Mutating a minibinder against a Pseudomonas PAAR domain-containing protein

Target, the PAAR domain-containing protein: MNELLLSPYTNEVSAEYLRHLDDLYLEQRQLDGYSKEVVAWINRQKAHVQAHPPIAIYRVATEGSQTRNGGTIQQVSSSLTFTLDNGWKVRAAQKGDQVVYADGTTARIITAAGEANSNIALVGSRLSNGDEIINTLQRRFLIIVREGVPMAEDFLPALRLADVHRLHSNAMKENIQ

Starting binder: KNKEIDINEKGDKPKIDLEKYLNPDDPKERTLIKLYERYYKGLIKGDDVLQMVAMYILKKINQ

The predicted pose of the binder on its target:
């Protein structure tokens, strides 16, 4: 992988970034010309996101995502691809996909977004050897953690309140750049 | 390998063949089609519409 040419993305985001995740639903808009079905859907989303503001994110992991202990996701077969700014195409990773290390050893992705999200792998997914995915090459696709909304039982380990506070603190520091 | 969903990070919108995967007679899927069409035409901004449609189709084809 030619990592020097890519800008990896993490789950560390600013409070400002979190505040703007729901702009589609929270901004006042004219909905003239939308069907009643679309208007009703938008209003349901607006009520949901007003009650449950974002507190953290998990980005979708890809080919070329790196792990804490120096692995790289290499063997993926999902039907979801991202065309990067440099024109390269990388696939989204899933539970069971392979991570490869410089010494030729391997591990498997063993935690993910859950069945409801096609077991898509995330930044923060754990590996069979205890390692963890720490970044990704795509920025657009992510899972939002919301205050008061429990994650599914088969989502990564449940986010605890203490972990939420730590993630917010790190995101503020990273945003100063 | 049949269809792949390609998300362009540079802002080009993916050409998703919605008619292949979504049924306009289903109210939920009709809403997704209508939201995606407005997103695709630039009438609404929101990568979450793109993501929601793409992830819905991914789940449907994995059944």
């Amino acid at each position: 992988m030619n990592e020097l040419l890519l800008s990896p993305y993490t789950n560390e985001v600013s409070a400002e970034y979190l505040r703007h995740l729901d702009d589609l639903y929270l901004e006042q808009r004219q909905l003239d010309g939308y069907s009643k079905e679309v208007v009703a859907w938008i209003n349901r989303q607006k009520a949901h996101v007003q009650a449950h503001p974002p507190i953290a994110i998990y980005r979708v992991a890809t080919e070329g995502s790196q792990t804490r202990n120096g692995g790289t996701i290499q063997q993926v077969s999902s039907s979801l691809t991202f065309t990067l700014d440099n024109g390269w195409k990388v696939r989204a990773a899933q539970k069971g996909d392979q991570v490869v290390y410089a010494d030729g050893t391997t591990a498997r992705i063993i935690t993910a977004a859950g069945e409801a999200n096609s077991n898509i792998a995330l930044v923060g997914s754990r590996l069979s050897n205890g390692d963890e995915i720490i970044n990704t090459l795509q920025r657009r696709f992510l899972i939002i953690v919301r205050e008061g909304v429990p994650m599914a039982e088969d989502f990564l380990p449940a986010l605890r309140l203490a972990d939420v506070h730590r993630l917010h603190s790190n995101a503020m520091k990273e945003n100063i750049q | 390998k049949n269809k792949e969903i390609d998300i362009n990070e540079k802002g080009d919108k993916p050409k998703i063949d919605l008619e292949k995967y979504l049924n306009p007679d289903d109210p939920k899927e009709r809403t997704l089609i209508k939201l995606y069409e407005r997103y695709y035409k630039g009438l609404i901004k929101g990568d979450d519409v793109l993501q929601m449609v793409a992830m819905y189709i991914l789940k449907k084809i994995n059944q």

All structures here are computed, and each mutation's effect is inferred from those predictions rather than measured.

Step 1 makes E9A and K10Q in the binder, and predicted affinity decreases sharply. Binder Glu9 lies against target Thr83, Leu84, Gln138 and Arg140 and hydrogen bonds to the Arg139 backbone, whereas alanine keeps only the backbone pairing with Thr83. Gln10 also moves from the target's Asp85 to Thr83. The lost side chain at position 9 is a plausible cause, but the mutations are not tested separately. The starting design remains the running best.

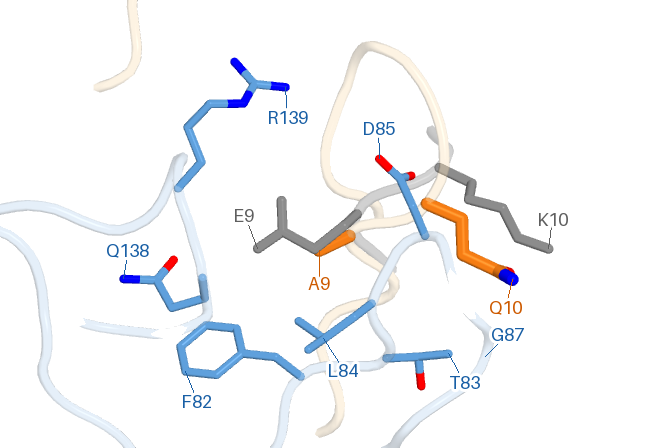
E9A and K10Q near target Thr83, Leu84, Asp85 and Gln138, with old side chains gray, new ones orange and target residues blue. These views use one predicted model apiece and draw its polar contacts as dashes; the text counts only contacts that most of the models share.

Step 2, K3Y, is disfavored by the calculation. Binder Lys3 only grazes target Ser79, and the tyrosine makes a backbone hydrogen bond to it. However, Ile5 and Asp6, on the binder strand that follows, give up hydrogen bonds to target Thr81 and Thr83. The new contact seems to come at the expense of that strand's fit.

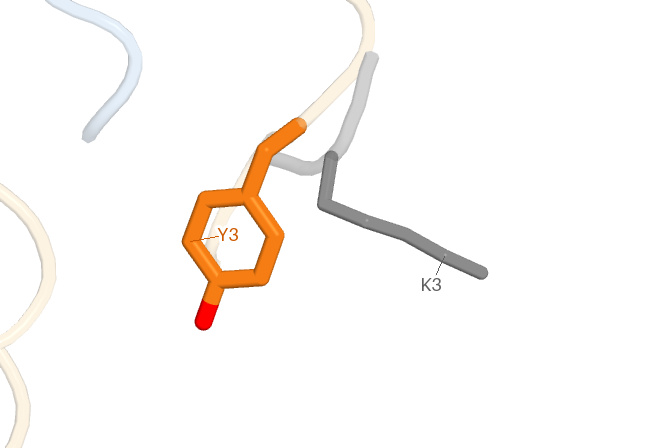
K3Y, with no target residue near enough to be drawn.

Step 3 tries I5Y, a large predicted loss. Binder Ile5 pairs its backbone with target Ser79 and Thr81 and rests its side chain on Leu80. With tyrosine these contacts vanish, the binder settles in a different position, and the new residue merely brushes target Arg139. Isoleucine is branched at the beta carbon and suits strands well, while the bigger, polar-tipped ring probably cannot use the same space.

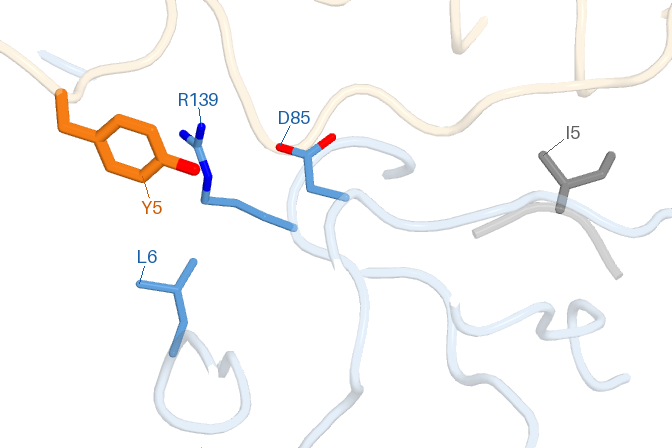
I5Y with target Leu6, Asp85 and Arg139, the old binder overlaid on the new pose.

Step 4 combines I7L, N8Y, E9S and R38A, and the result underperforms in silico. Binder Leu7 preserves the isoleucine's contacts with target Leu80, Phe82 and Phe141. Tyr8 trades a backbone hydrogen bond to target Arg140 for contact with Thr83, Ser9 bonds to Thr83 but no longer reaches Leu84, Gln138 or Arg140, and Ala38 loses target Tyr34. Any of these losses could contribute.

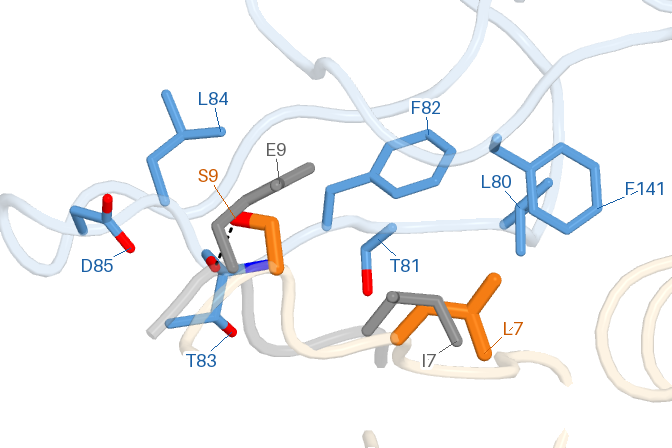
I7L and E9S along target Leu80 to Asp85, with Phe141.

Step 5 brings in I5L, I7F, L35P and Q51M, which together are predicted to impair binding. Binder Leu5 keeps the strand pairing and its contact with target Leu80, but Phe7 loses Leu80. Pro35 gives up the leucine's contacts with target Val38 and Trp41, and puts a residue with no backbone NH into the first helix. Met51 spreads over more hydrophobic surface, including target Val60 and Ile143, though any benefit is hidden in the combination.

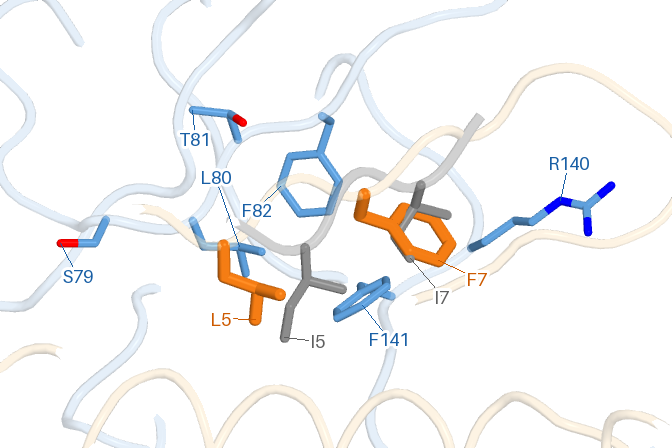
I7F and I5L beside target Ser79 to Phe82, Arg140 and Phe141.

In step 6, N8K, I44F, D48E and L58I give a large predicted loss. The calculation cannot place this binder reliably, so there are no new contacts to interpret. Beforehand, binder Asn8 bonds through its backbone to target Arg140, Ile44 skims Tyr34, Asp48 hydrogen bonds to Tyr25, and Leu58 sits against Ser79, Leu80 and Ser118. Which change matters is unresolved.

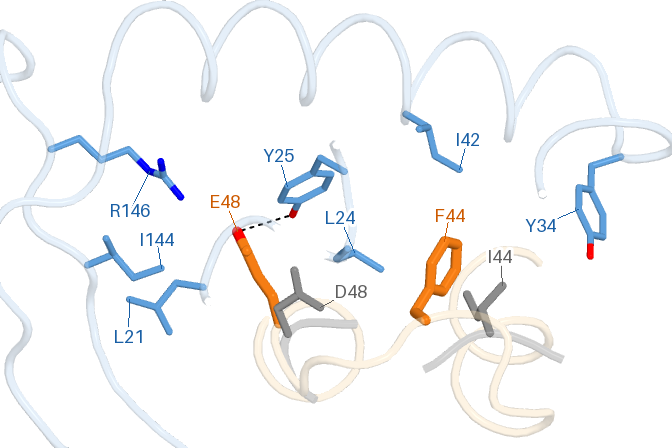
D48E and I44F among target Leu21, Tyr25, Tyr34, Ile42 and Arg146.

Step 7, L58V, is predicted to improve binding. The shorter side chain in the binder's second helix leaves target Ser79 and makes only light contact with Leu80 and Ser118. Meanwhile binder Glu4 gains contact with Ser79 and a salt bridge to target Lys89, and Glu9 gains a hydrogen bond to the Arg140 backbone. Removing bulk may let the neighboring strand seat better. This variant becomes the running best.

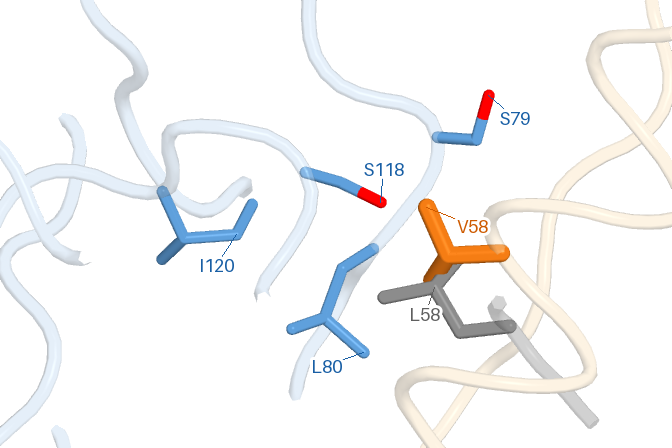
L58V facing target Ser79, Leu80, Ser118 and Ile120.

With N8D and E9F in step 8, predicted affinity increases. Binder Asp8 touches target Thr83 just as the asparagine does. Phe9 keeps the glutamate's contacts with target Phe82 and Arg140 and the backbone pairing with Thr83, although the bond to Arg139 goes. An aromatic ring is a reasonable partner for both phenylalanine and arginine, but the contacts change too little to say which mutation helps. Both join the running best.

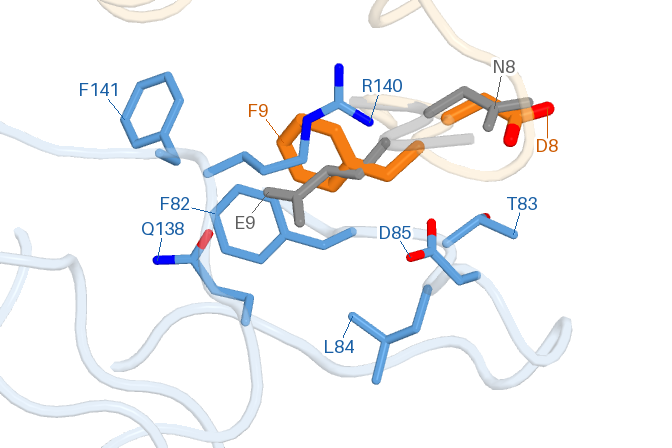
E9F and N8D near target Phe82, Thr83, Arg140 and Phe141.

Step 9, D47P, leaves predicted binding essentially unchanged. Binder Asp47 has only glancing contact with the target at this stage, and proline settles against the hydrophobic Leu142 and Ile144. Next to that gain, binder Lys45 loses target Leu24, so the two effects may cancel. The running best keeps Asp47.

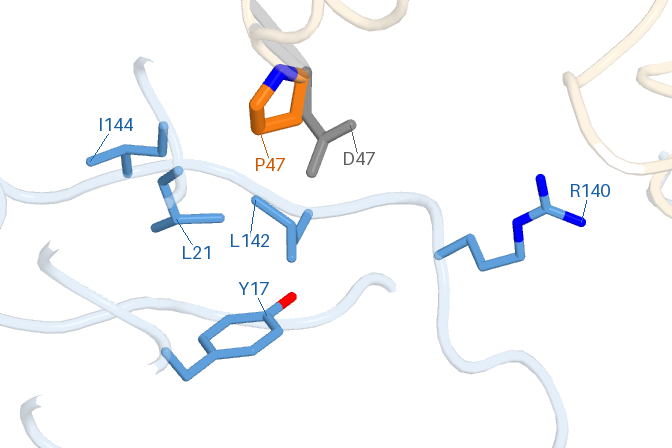
D47P with target Leu21, Arg140, Leu142 and Ile144.

Step 10 tests D8H, and the calculation disfavors it. Aspartate and histidine both touch target Thr83, so the contacts do not explain the difference. Since this is a lone mutation, it does show that aspartate is preferred over histidine here.

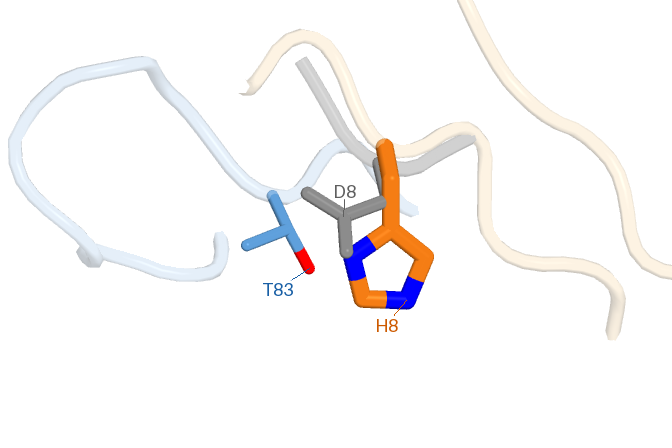
D8H next to target Thr83.

Step 11 pairs E4L with I44K and underperforms badly in silico. Binder Leu4 touches target Ser79 but cannot replace the glutamate's salt bridge to Arg91. Lys44 finds no stable partner, where the isoleucine rests on target Ile42. A charge is removed from a spot that uses one and another is placed by a hydrophobic residue, so either could be responsible.

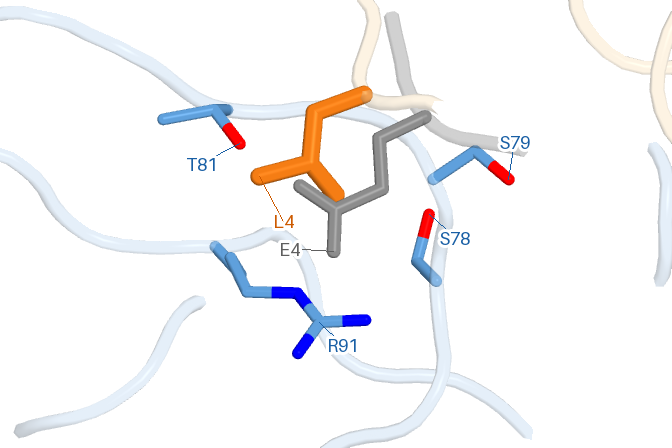
E4L near target Ser79, Thr81 and Arg91.

Step 12 makes F9E, I44V, K45P and D48I, for a predicted gain. Restoring binder Glu9 keeps the contacts that phenylalanine makes, and the larger differences are around the loop between the binder's helices. Val44 now touches target Trp41, Ile42 and Gln45, while Pro45 leaves Leu24 and nestles among target Asp22, Leu26, Gln45, Lys46 and Val49. Ile48 has no lasting contact: it sacrifices a salt bridge to target Arg146 but removes a negative charge close to Asp22. Binder Lys13 also picks up target Tyr25. A stiffer, better-seated loop is a reasonable interpretation, though no single mutation can be credited. All four are carried into the running best.

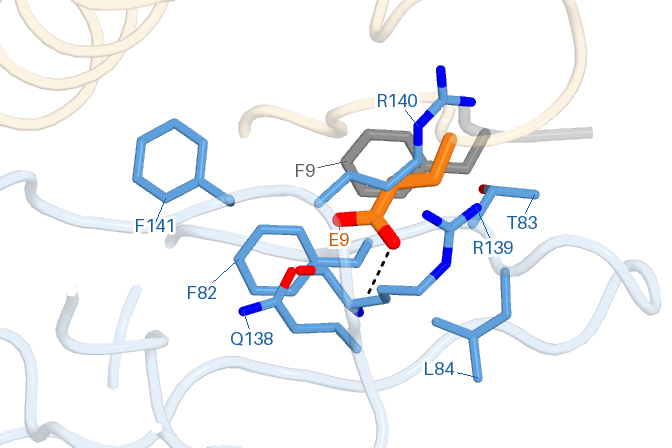
F9E beside target Phe82, Thr83, Gln138 and Arg140.

Step 13, I7M with D12W, is strongly disfavored by the calculation, and no dependable bound arrangement emerges. In the running best, binder Ile7 pairs with the target strand and contacts Leu80, Phe82 and Phe141, while Asp12 makes a backbone hydrogen bond to Arg140. A flexible methionine might loosen that hydrophobic cluster, or tryptophan might crowd the loop, but neither idea can be checked here.

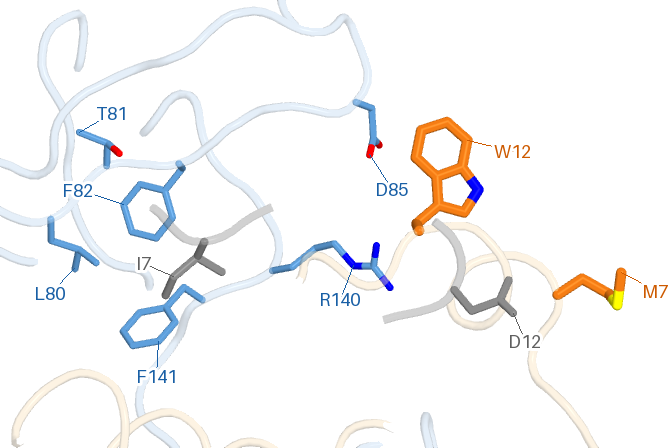
D12W and I7M overlaid on the earlier design's pose, with target Leu80, Phe82, Arg140 and Phe141.

Step 14 introduces L50F, and predicted affinity decreases steeply. Binder Leu50 contacts target Phe141, and the phenylalanine reaches Arg140 as well. Yet the whole binder moves, with Glu4 losing target Ser79 and Lys89 and Asp6 losing its bond to the Phe82 backbone. The ring is probably too large for the existing fit, so a locally richer contact costs interactions along the strand.

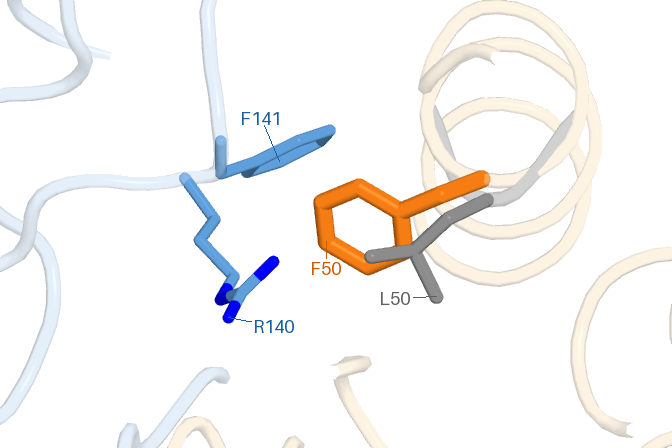
L50F with target Arg140 and Phe141, the old binder overlaid on the new pose.

In step 15, D6E and E9S are predicted to impair binding. Binder Asp6 hydrogen bonds to target Thr81 and Thr83 and to the backbone of Phe82 and Thr83. The longer glutamate gains a salt bridge to Lys89 but retains only Thr83 from that network. Ser9 keeps its backbone bonds and loses the side-chain contact with target Phe82 and Arg140. As in steps 1 and 4, a small residue at position 9 accompanies a predicted loss, always alongside other mutations.

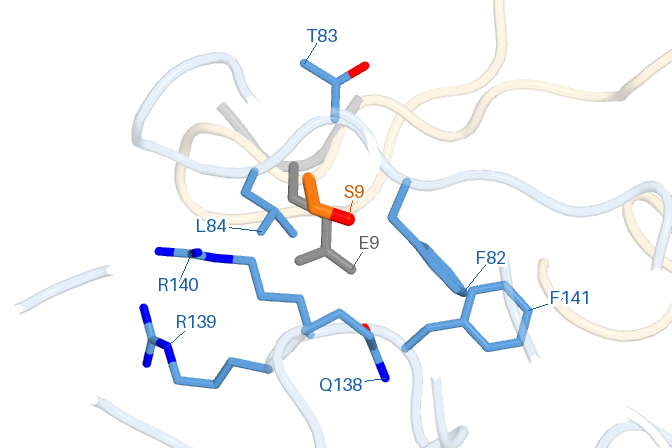
E9S near target Phe82, Thr83 and Arg140.

Step 16 combines K10Y, K41M, V44E and L50Q and is heavily disfavored in silico, with the binder's placement left uncertain. In the running best, binder Lys10 touches target Asp85, Lys41 makes a backbone bond to Arg29, Val44 lies against Trp41 and Ile42, and Leu50 against Phe141. Putting polar side chains at those last two hydrophobic contacts is a likely liability, though it is not isolated.

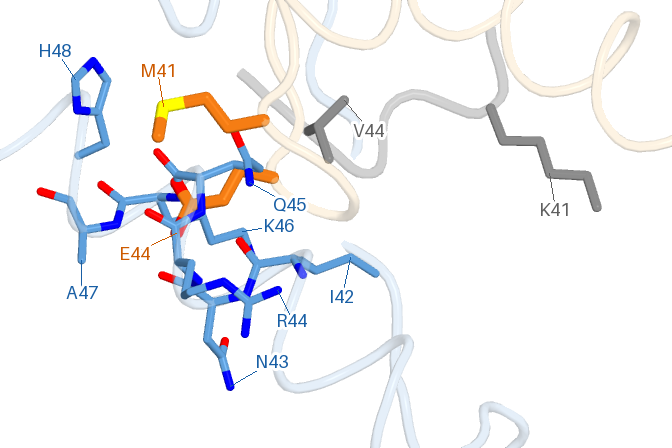
V44E and K41M overlaid on the earlier design's pose, with target Ile42 to His48.

Step 17, Q51I and M55S, produces a predicted loss. Binder Ile51 keeps target Phe141 and adds Asn117 and Ile143. Ser55 retains only Asn117, whereas methionine also reaches Ile120 and Phe141. The lost hydrophobic coverage may outweigh what isoleucine adds, and binder Lys13 also comes away from target Tyr25.

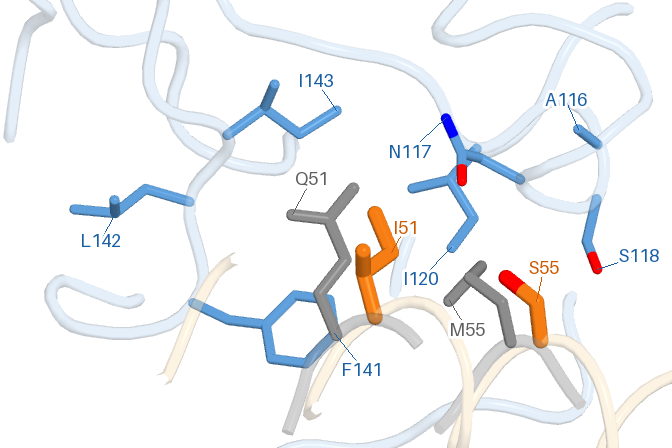
M55S and Q51I facing target Asn117, Ile120, Phe141 and Ile143.

Step 18 makes I61L and N62I, which underperform in silico. Binder position 61 stays on the fringe of target Ser79 with either residue. Ile62 exchanges the asparagine's hydrogen bond to Ser79 for contact with target Leu80 and Ser118. The binder shifts, Ile5 and Asp6 lose bonds to target Thr81, and Glu4 loses Lys89. As step 7 also suggests, more hydrophobic bulk near Leu80 may compete with seating the strand.

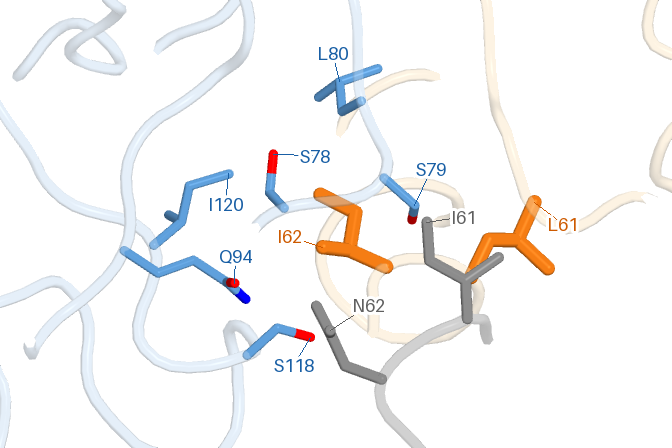
N62I and I61L with target Ser79, Leu80 and Ser118, the old binder overlaid on the new pose.

The overall best is the design from step 12, carrying N8D, I44V, K45P, D48I and L58V, with position 9 back at glutamate. Its interface is modelled with confidence, and it is predicted to bind far better than the starting design.

Final binder: KNKEIDIDEKGDKPKIDLEKYLNPDDPKERTLIKLYERYYKGLVPGDIVLQMVAMYIVKKINQ

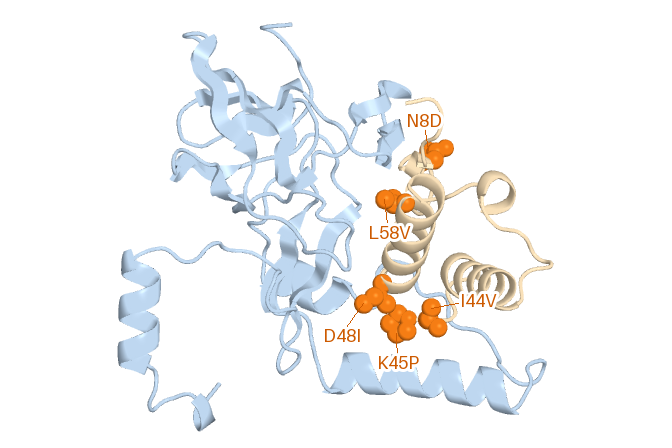
The whole final complex, with the target pale blue, the binder pale orange and side chains that differ from the start as orange spheres.

For this target, the predictions favor a binder strand paired closely with target Ser79 to Thr83. On the binder, that means aliphatic residues at 5 and 7 against target Leu80, Phe82 and Phe141, an acid at 4 for Lys89 and Arg91, and a short aspartate at 6 for the threonines. Binder position 8 prefers aspartate to histidine, and position 9 appears to need a side chain as substantial as glutamate or phenylalanine.

They also favor moderate hydrophobic residues around target Phe141, namely binder Leu50 and Met55, with the smaller valine at 58 and a polar Asn62 by target Ser79. Binder Val44 and Pro45 suit the target helix from Trp41 to Val49, and the best design has no acid at 48 to oppose target Asp22, though these three were only tested as a group.

The clearest things to avoid are tyrosine at binder position 3 or 5 and phenylalanine at 50, each disfavored on its own. Evidence from combinations also argues against a charge at 44, small residues at 9 or 55, and proline at 35. Extra contacts tend not to pay in these predictions when they cost the strand its hydrogen bonds.